# An antibody Fv against the strands of Hfq

The starting design was an antibody Fv that lay across the β-strands of the RNA-binding protein Hfq from Desulforudis audaxviator and reached into the adjoining loops. All structures and binding effects described here were predicted by computation, not measured in a laboratory.

Target sequence: MSKTQINLQDAFLNQLRKENIPVTIFLVNGFQLKGAVRGFDNFTVILESDGKQLMVYKHAISTVSPSRPVNTSATPEHRNVGQ

Starting design: VH: EVQLVQSGAEVKKPGASVKVSCKASGYDLRYSILHWVRQAPGQGLEWIGYILVSGGRATYRRKFQGRVTMTADTSTSTVYMELSSLRSEDTAVYYCARESRSAFALDYWGQGTLVTVSS VL: DVQVTQSPSSLSASVGDRVTITCRSSQSLNFLGVKDQLSWYLHKPGKAPQLLIYEASKRASGVPDRFSGSGSGTDFTLTISSLQPEDFATYYCQQSVTLLWTFGQGTKVEIK

Modelled complex:
């Protein structure tokens, strides 16, 4: 029987949040941000940058670059549905 | 201690290519962002571009687009910058530098590699 | 591209002098209320550049108190409160508000 399909984006974002891994966010408009992922849902990411909380729409993100290794294989079935 | 050690000086003819290496130690290169910056004689620092090591994705300043390629080999902890179709104005000291994890700044620099392009 | 322009291009000073270098950006270096993305570097011939100041006003690790950065938006200043013999060098400002970084043209600080 097929189990819940792994969502790589959710698994990646959830590990960044759980481990409090600093990230660099590259935006499609050419701007960039550094911060920590505090939460996310299907459409948004909540980023804390220099004490400020920012809601960033996923469609505005080009790349999420973590500052250290992320192990996404450890939680294939668990999903973070917002925060 | 973080160190970036670059390959030795190069002398090239116009039209040739050069590939400069930058070996990282003292930290995990895999999730690093490395930049390349050059300084021609009598000139200031000039930003060339960067590579996101984990994905191998690079971004270059427009004037270098089509002539520069940045690559990484995480198994040897080394980043490379290749510049092709060399001209005399490409004579410069080329630096690799690490982007800080927490700030958009270059906190550790290689010692520099002199590339001389002459007829 | 975001351009940054330094003033002056060079200056002569004596040990103990207060030195001020300015950097002006073609657009604001503060994106979405995040800190101003302006750094200052010191560069001596034959040596690698050294980070002095990041986010306009924060000193990098190991940088002496005599170095300070100030300003916001488009106008920034590096100040050396009491110039020391090791401070004769070229100083660069650098913007990182976008993924395409740029350096100022440099300010050479020379012995009077």
């Amino acid at each position: 029987m097929s189990k819940t399909q792994i969502n790589l984006q959710d698994a990646f974002l959830n590990q960044l949040r759980k481990e409090n891994i600093p990230v660099t966010i590259f935006l499609v408009n050419g701007f960039q941000l550094k911060g920590a992922v505090r939460g996310f849902d299907n459409f948004t990411v909540i980023l804390e940058s220099d004490g400020k909380q920012l809601m960033v729409y996923k469609h505005a993100i080009s790349t999420v670059s973590p500052s250290r290794p992320v192990n996404t294989s450890a939680t294939p079935e668990h999903r973070n549905v917002g925060q | 201690e973080v160190q970036l050690v670059q390959s030795g000086a190069e002398v090239k003819k116009p039209g040739a290519s050069v590939k400069v290496s930058c070996k990282a130690s003292g930290y995990d290169l895999r999730y690093s962002i490395l930049h390349w910056v050059r300084q021609a004689p009598g000139q200031g620092l000039e930003w060339i571009g960067y590579i996101l090591v984990s994905g191998g994705r690079a971004t270059y300043r427009r004037k270098f687009q089509g002539r520069v390629t940045m690559t990484a080999d995480t198994s040897t902890s080394t980043v490379y910058m290749e510049l092709s179709s060399l001209r005399s104005e490409d004579t410069a000291v080329y630096y690799c530098a690490r982007e800080s994890r927490s700030a958009f700044a270059l906190d550790y620099w290689g010692q520099g590699t002199l590339v001389t392009v002459s007829s | 591209d975001v351009q940054v322009t330094q003033s002056p291009s060079s200056l002569s000073a004596s040990v103990g002098d207060r030195v001020t270098i300015t950097c002006r950006s073609s657009q604001s270096l503060n994106f979405l209320g995040v800190k101003d993305q302006l750094s200052w570097y010191l560069h001596k011939p034959g040596k690698a550049p050294q980070l002095l100041i990041y986010e306009a006003s924060k000193r990098a690790s190991g940088v002496p108190d005599r170095f300070s950065g100030s300003g916001s938006g488009t106008d920034f200043t590096l100040t050396i409160s009491s110039l020391q013999p090791e401070d004769f060098a070229t100083y660069y400002c650098q913007q990182s508000v976008t993924l395409l970084w740029t350096f100022g043209q440099g300010t050479k600080v020379e012995i009077k």

With each chain numbered sequentially, VH I33, Y50 and L52 gathered around target F26, and VH R57 hydrogen-bonded to target T63. VH E99, S100 and F104 met target K34, while VH Y31 rested on the target's P66 to P69 segment. VL F31 lay against target L27, F31 and L33, and VL S96 to L99 ran alongside target G30 to Q32. Each candidate was made from, and compared with, the best design up to that point, called the template.

## 1. VH Y31T and VL L32Y

The verdict on VH Y31T with VL L32Y was greatly reduced predicted binding. VH Y31 had covered target P66, R68 and P69, whereas VL L32 had only grazed target L54. The candidate could not be placed reliably. Losing an aromatic ring against prolines was a plausible cause, but neither mutation was tested alone.

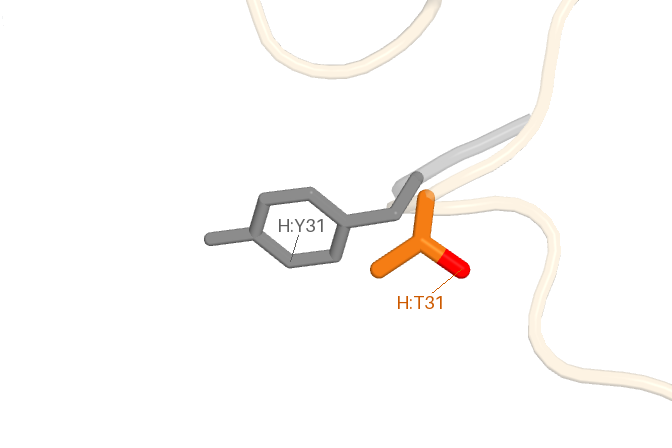
VH Y31T is shown with the old binder laid onto the new pose, the old side chain gray and the new orange, and no target residue (otherwise blue) near enough to draw. These views use one predicted model apiece and draw its polar contacts as dashes; a bond that most other predictions lack is treated as absent in the text.

## 2. VH D28F

Following VH D28F, the modelled complex was about equally stable. The aspartate had skimmed target P69; the phenylalanine lay against target P69, V81, G82 and Q83, with main-chain hydrogen bonds to G82 and Q83. VH Y31 gained a hydrogen bond to target R79, but VH R30 approached that like charge, and VH R57 lost its bond to target T63. Engaging the target's tail brought no net benefit, and the template stood.

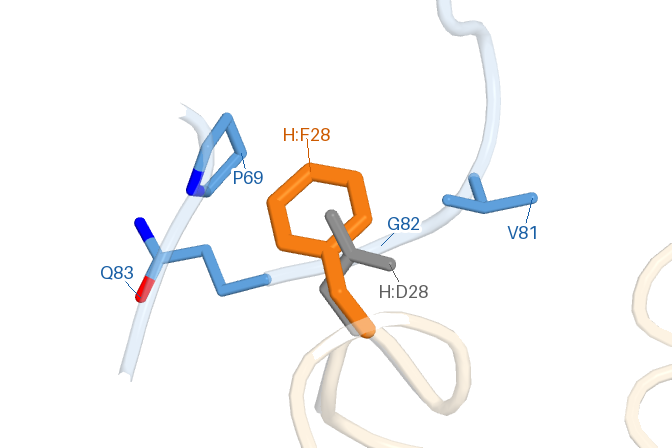
VH D28F is shown with target P69, V81, G82 and Q83.

## 3. VH A103E and VL L99I

VH A103E with VL L99I left the predicted hold neither appreciably tighter nor looser, and was not kept. VH residue 103 stayed at the fringe of target K34. VL I99 preserved leucine's contacts with target F26 and G30 and added Q32. Elsewhere, VH I33 left target F26, while VH R101 gained contact with target P22 and a hydrogen bond to S67 but neared the target's positively charged R68.

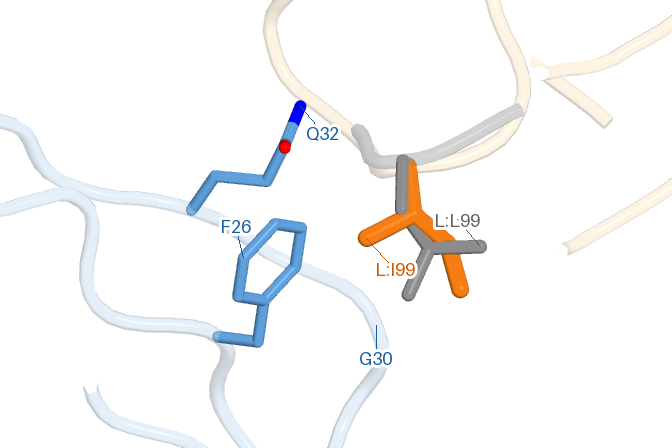
VL L99I is shown with target F26, G30 and Q32.

## 4. VL F31V

For VL F31V, the computed verdict was much weaker binding. The phenylalanine had covered the hydrophobic patch of target L27, F31 and L33, and with valine no dependable arrangement emerged. Although also hydrophobic, valine was probably too short to span that surface.

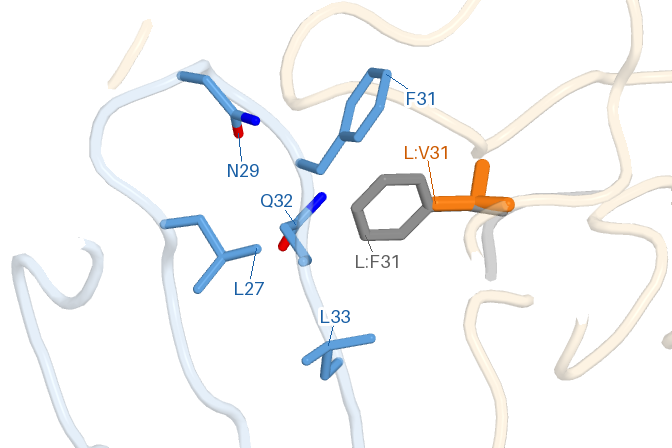
VL F31V is shown with target L27, N29, F31, Q32 and L33.

## 5. VH E99L

After VH E99L, the complex was predicted to be far less stable. The glutamate had lain against target K34 and formed a salt bridge with it. The leucine candidate had no well-defined position, consistent with a need for a charged partner opposite the lysine.

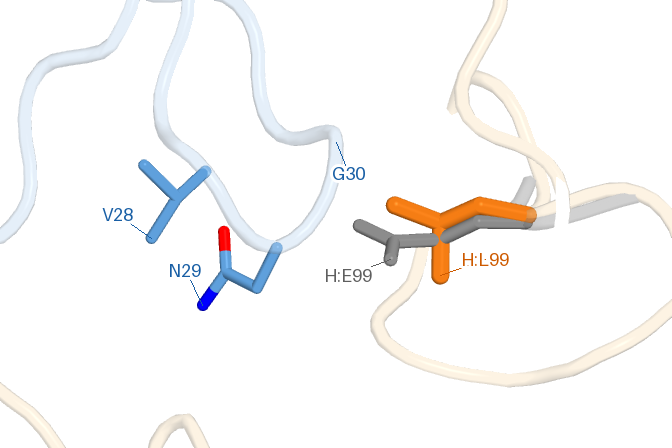
VH E99L is shown with the old binder laid onto the new pose, alongside target V28, N29 and G30.

## 6. VH L52W and VL T98M

Combining VH L52W with VL T98M made the expected hold much looser. VH L52 had touched target F26, while VL T98 had met target F31 and made a backbone hydrogen bond with Q32. The new contacts were too uncertain to interpret. Either larger side chain might have crowded a close fit against the strands.

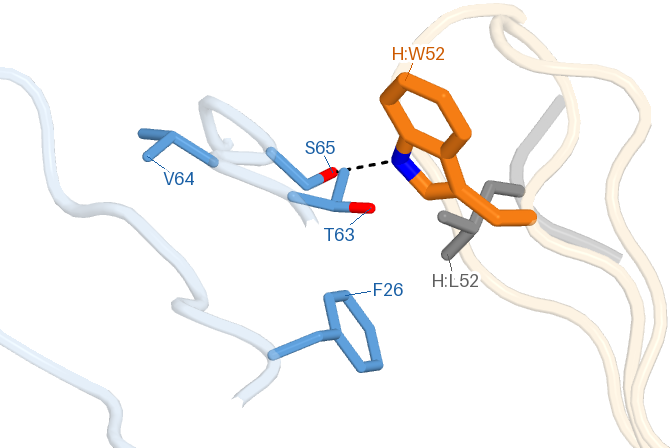
VH L52W is shown with target F26, T63, V64 and S65.

## 7. VL F31L and VL K35L

The verdict on VL F31L with VL K35L was sharply reduced predicted binding. The mutations removed the ring from the target's L27, F31 and L33 patch and the positive charge beside target D50, and no trustworthy complex resulted. This agreed with candidate 4 on the value of the ring, although the lost lysine could also have contributed.

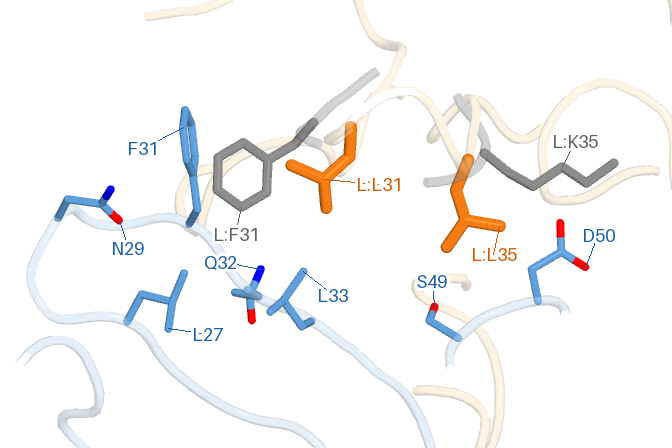
VL F31L and K35L are shown with target L27, N29, F31, Q32, L33, S49 and D50.

## 8. VL S96N

Following VL S96N, the computed complex was less stable. The serine had made a backbone hydrogen bond with target Q32, and the asparagine candidate could not be positioned with assurance. The longer side chain may have disturbed the loop's fit against the strand. The starting design remained the template.

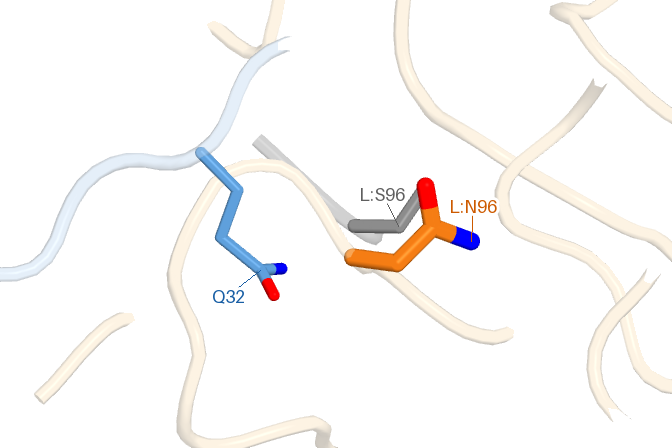
VL S96N is shown with target Q32.

## 9. VH R101D and VH A103Y

VH R101D with VH A103Y tightened the predicted hold, and this candidate became the template. The contacts offered little explanation: VH residue 101 still rested on target S67, and VH residue 103 still only brushed target K34. An acid might have suited the neighbourhood of target R68 better than arginine did, but the gain could not be assigned to either mutation.

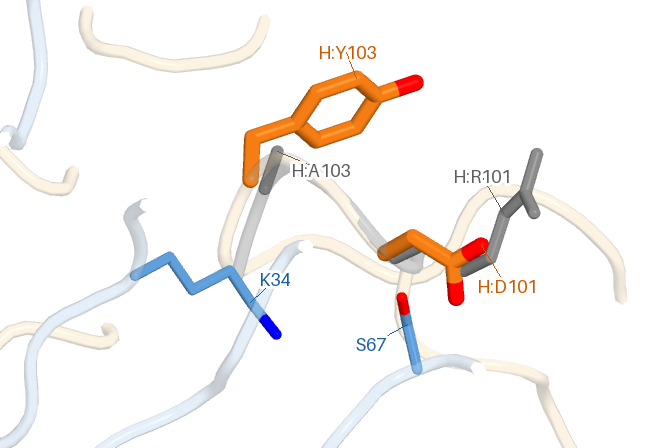
VH R101D and A103Y are shown with target K34 and S67.

## 10. VH D28Q and VL G33D

For VH D28Q with VL G33D, the verdict was essentially unchanged predicted binding. VH residue 28 lost its faint contact with target P69, and VL residue 33 remained marginal to target K52. VL V34 gained contacts with target S49 and L54, VL K58 replaced VL K35 in a salt bridge to target D50, and VH I33 left target T24. These shifts apparently balanced, and neither mutation was kept.

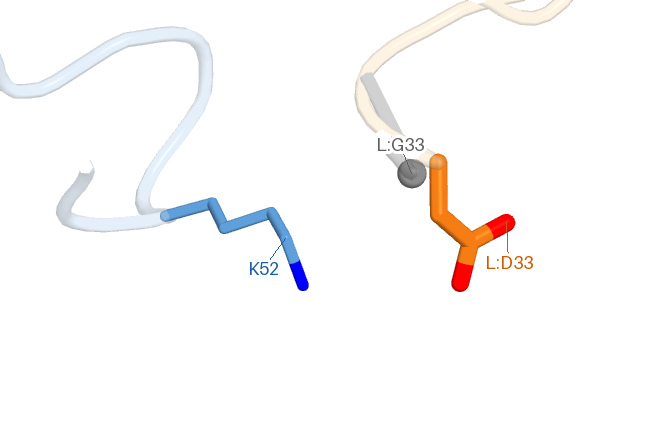
VL G33D is shown with target K52.

## 11. VL L99G

With VL L99G, the modelled complex was about as stable as the template, which was retained. Leucine had contacted target F26 and G30, with a main-chain hydrogen bond to G30; glycine only skirted target G30 and Q32. Other losses included the bond from VL S96 to target Q32. Possible compensation came from VH Y50, which bonded to target Q32, and from VH L52 and R57, which reached target S65 and F26 respectively.

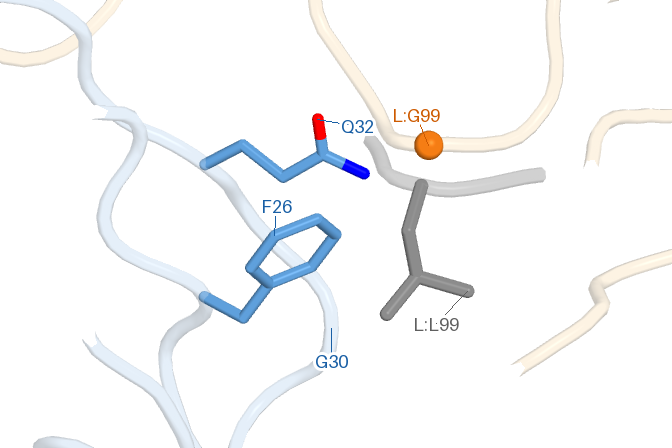
VL L99G is shown with target F26, G30 and Q32.

## 12. VH E99Q

The effect of VH E99Q was a looser predicted hold. The salt bridge to target K34 disappeared, and glutamine scarcely reached the lysine, whose backbone hydrogen bond passed from VH S100 to VH D101. Because glutamine resembles glutamate in size but is neutral, this result and candidate 5 together suggested that the charge itself mattered.

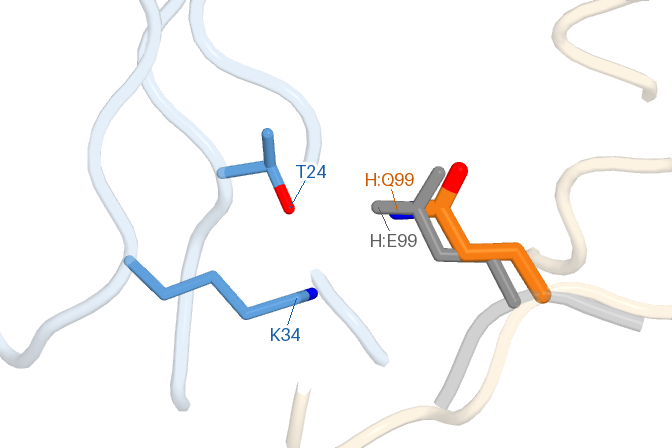
VH E99Q is shown with target T24 and K34.

## 13. VH R30L

The computed verdict on VH R30L was reduced binding. Arginine had made only glancing contact with target P69, and leucine found no consistent partner. Farther away, VL L99 lost its packing against target F26 and G30 and VL E55 approached the like charge of target D50, although VL G33 gained a backbone hydrogen bond with target K52. The local contacts did not explain the decline.

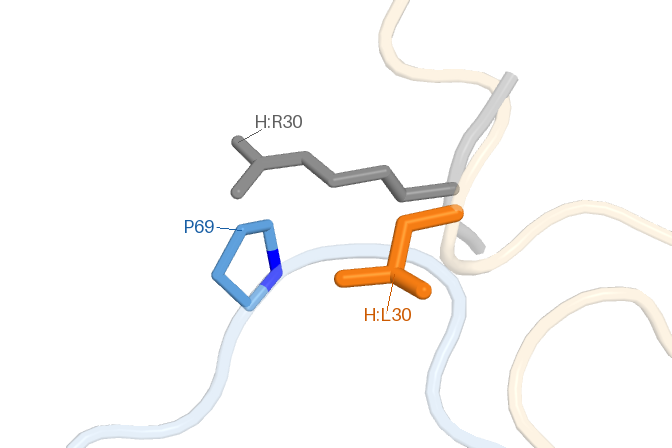
VH R30L is shown with target P69.

## 14. VH F104T

Following VH F104T, the predicted complex was far less stable. The phenylalanine had nestled among target T24, Q32, L33 and K34. Threonine made no lasting contact, and the Fv sat differently on the target. The broad ring therefore appeared to anchor the binder in a way that a small polar side chain could not.

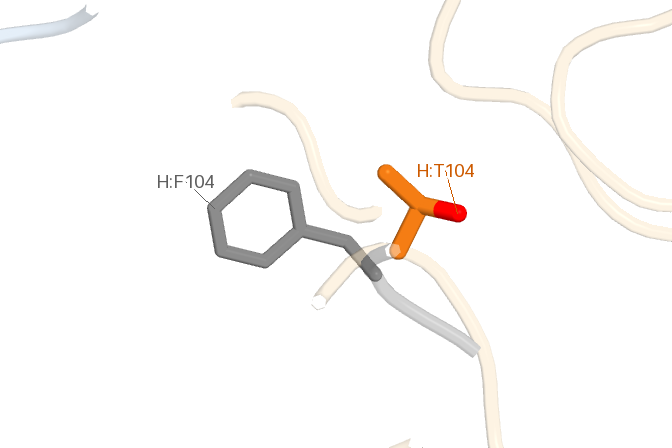
VH F104T is shown with the old binder laid onto the new pose and no target residue near enough to draw.

## 15. VH I33E

VH I33E greatly loosened the expected hold. Isoleucine had lain against target T24 and F26, and the glutamate candidate found no convincing placement. Burying a carboxylate against this largely nonpolar surface would probably have stripped it of water with little in return.

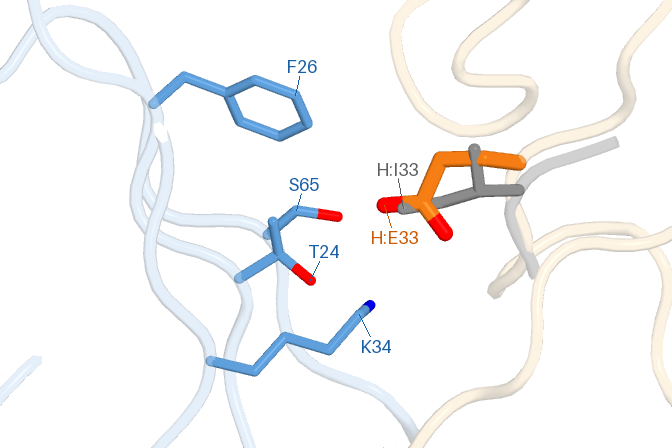
VH I33E is shown with target T24, F26, K34 and S65.

## 16. VH S102Y

The verdict on VH S102Y was slightly improved predicted binding, and the mutation joined the template. Serine had hardly met target K34, whereas tyrosine reached target P22; VL V34 also gained contact with target S49. Aromatic rings often sit favorably against proline, which may have accounted for the small gain.

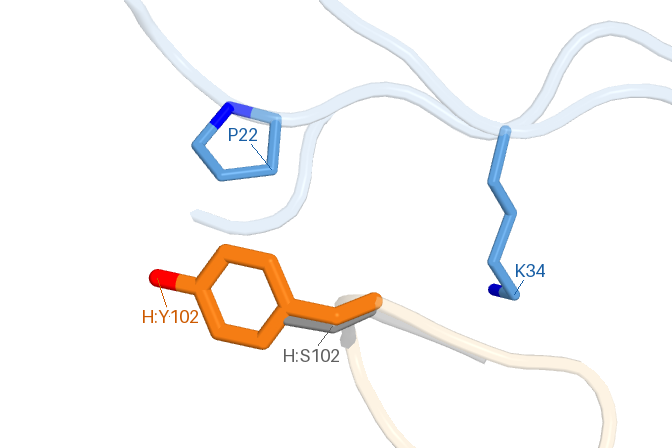
VH S102Y is shown with target P22 and K34.

## 17. VL V34L

After VL V34L, the modelled complex was more stable, and this candidate became the template. Valine had touched target S49; leucine kept that contact and extended to target K52. The adjacent VL K35 gained a backbone hydrogen bond with target D50. The extra carbon plausibly let the loop fit more closely around this turn of the target.

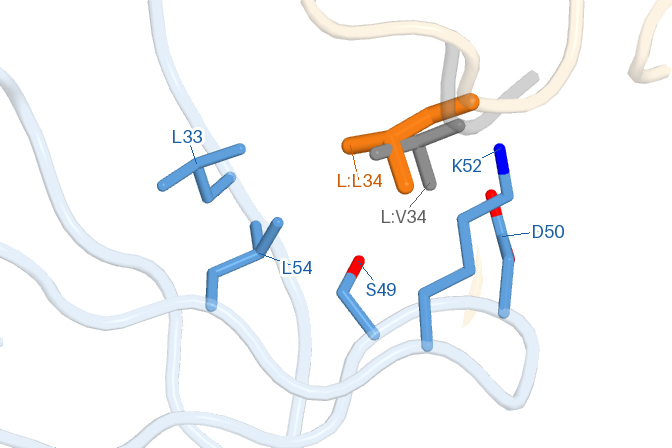
VL V34L is shown with target L33, S49, D50, K52 and L54.

## 18. VL F31M

VL F31M made the predicted hold much looser and was not kept. Methionine retained contact with target F31 and L33 but lost L27. VL S96 also lost its bond to target Q32, and VL V97 and L99 left target F31 and F26 respectively, despite some gains in VH. As with valine and leucine, a nonpolar side chain seemed unable to replace the flat ring.

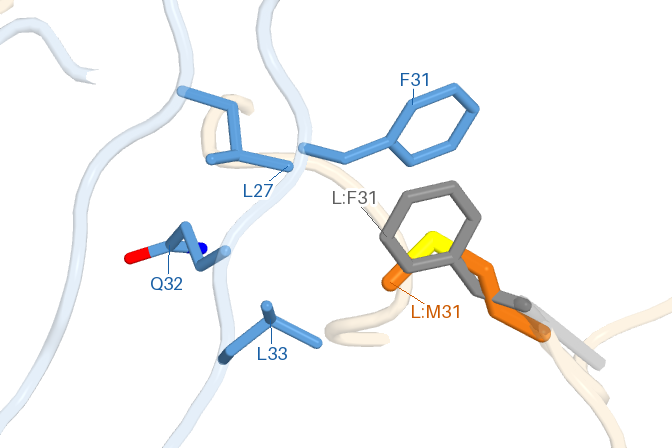
VL F31M is shown with target L27, F31, Q32 and L33.

## The final design and the target's preferences

The best design overall was candidate 17, which carried VH R101D, S102Y and A103Y together with VL V34L. It was predicted to bind far better than the starting design, with moderate confidence in its modelled interface.

Final design: VH: EVQLVQSGAEVKKPGASVKVSCKASGYDLRYSILHWVRQAPGQGLEWIGYILVSGGRATYRRKFQGRVTMTADTSTSTVYMELSSLRSEDTAVYYCARESDYYFALDYWGQGTLVTVSS VL: DVQVTQSPSSLSASVGDRVTITCRSSQSLNFLGLKDQLSWYLHKPGKAPQLLIYEASKRASGVPDRFSGSGSGTDFTLTISSLQPEDFATYYCQQSVTLLWTFGQGTKVEIK

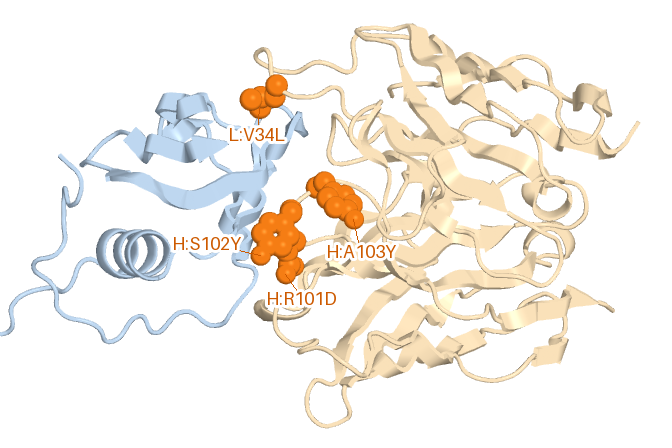
The whole final complex is shown with the target pale blue, the binder pale orange and the side chains that differ from the start as orange spheres.

The predictions favored aromatic anchors on the strands: VL F31 over target L27, F31 and L33, and VH F104 between target T24 and Q32 to K34. They also favored an acid at VH 99 opposite target K34, a nonpolar residue at VH 33, and a small serine at VL 96 beside target Q32. Support for keeping VH Y31, VH L52 and VL T98 came only from paired mutations.

At the rim, the predictions preferred leucine at VL 34 against target S49 and K52, the combination of VH D101 and Y103, and, slightly, tyrosine at VH 102 against target P22. VH 28 and VL 99 tolerated change without benefit. The mutations to avoid were those that replaced the aromatic anchors, neutralized the partner of target K34, put charge at VH 33, enlarged VL 96 or, for less evident reasons, exchanged VH R30 for leucine.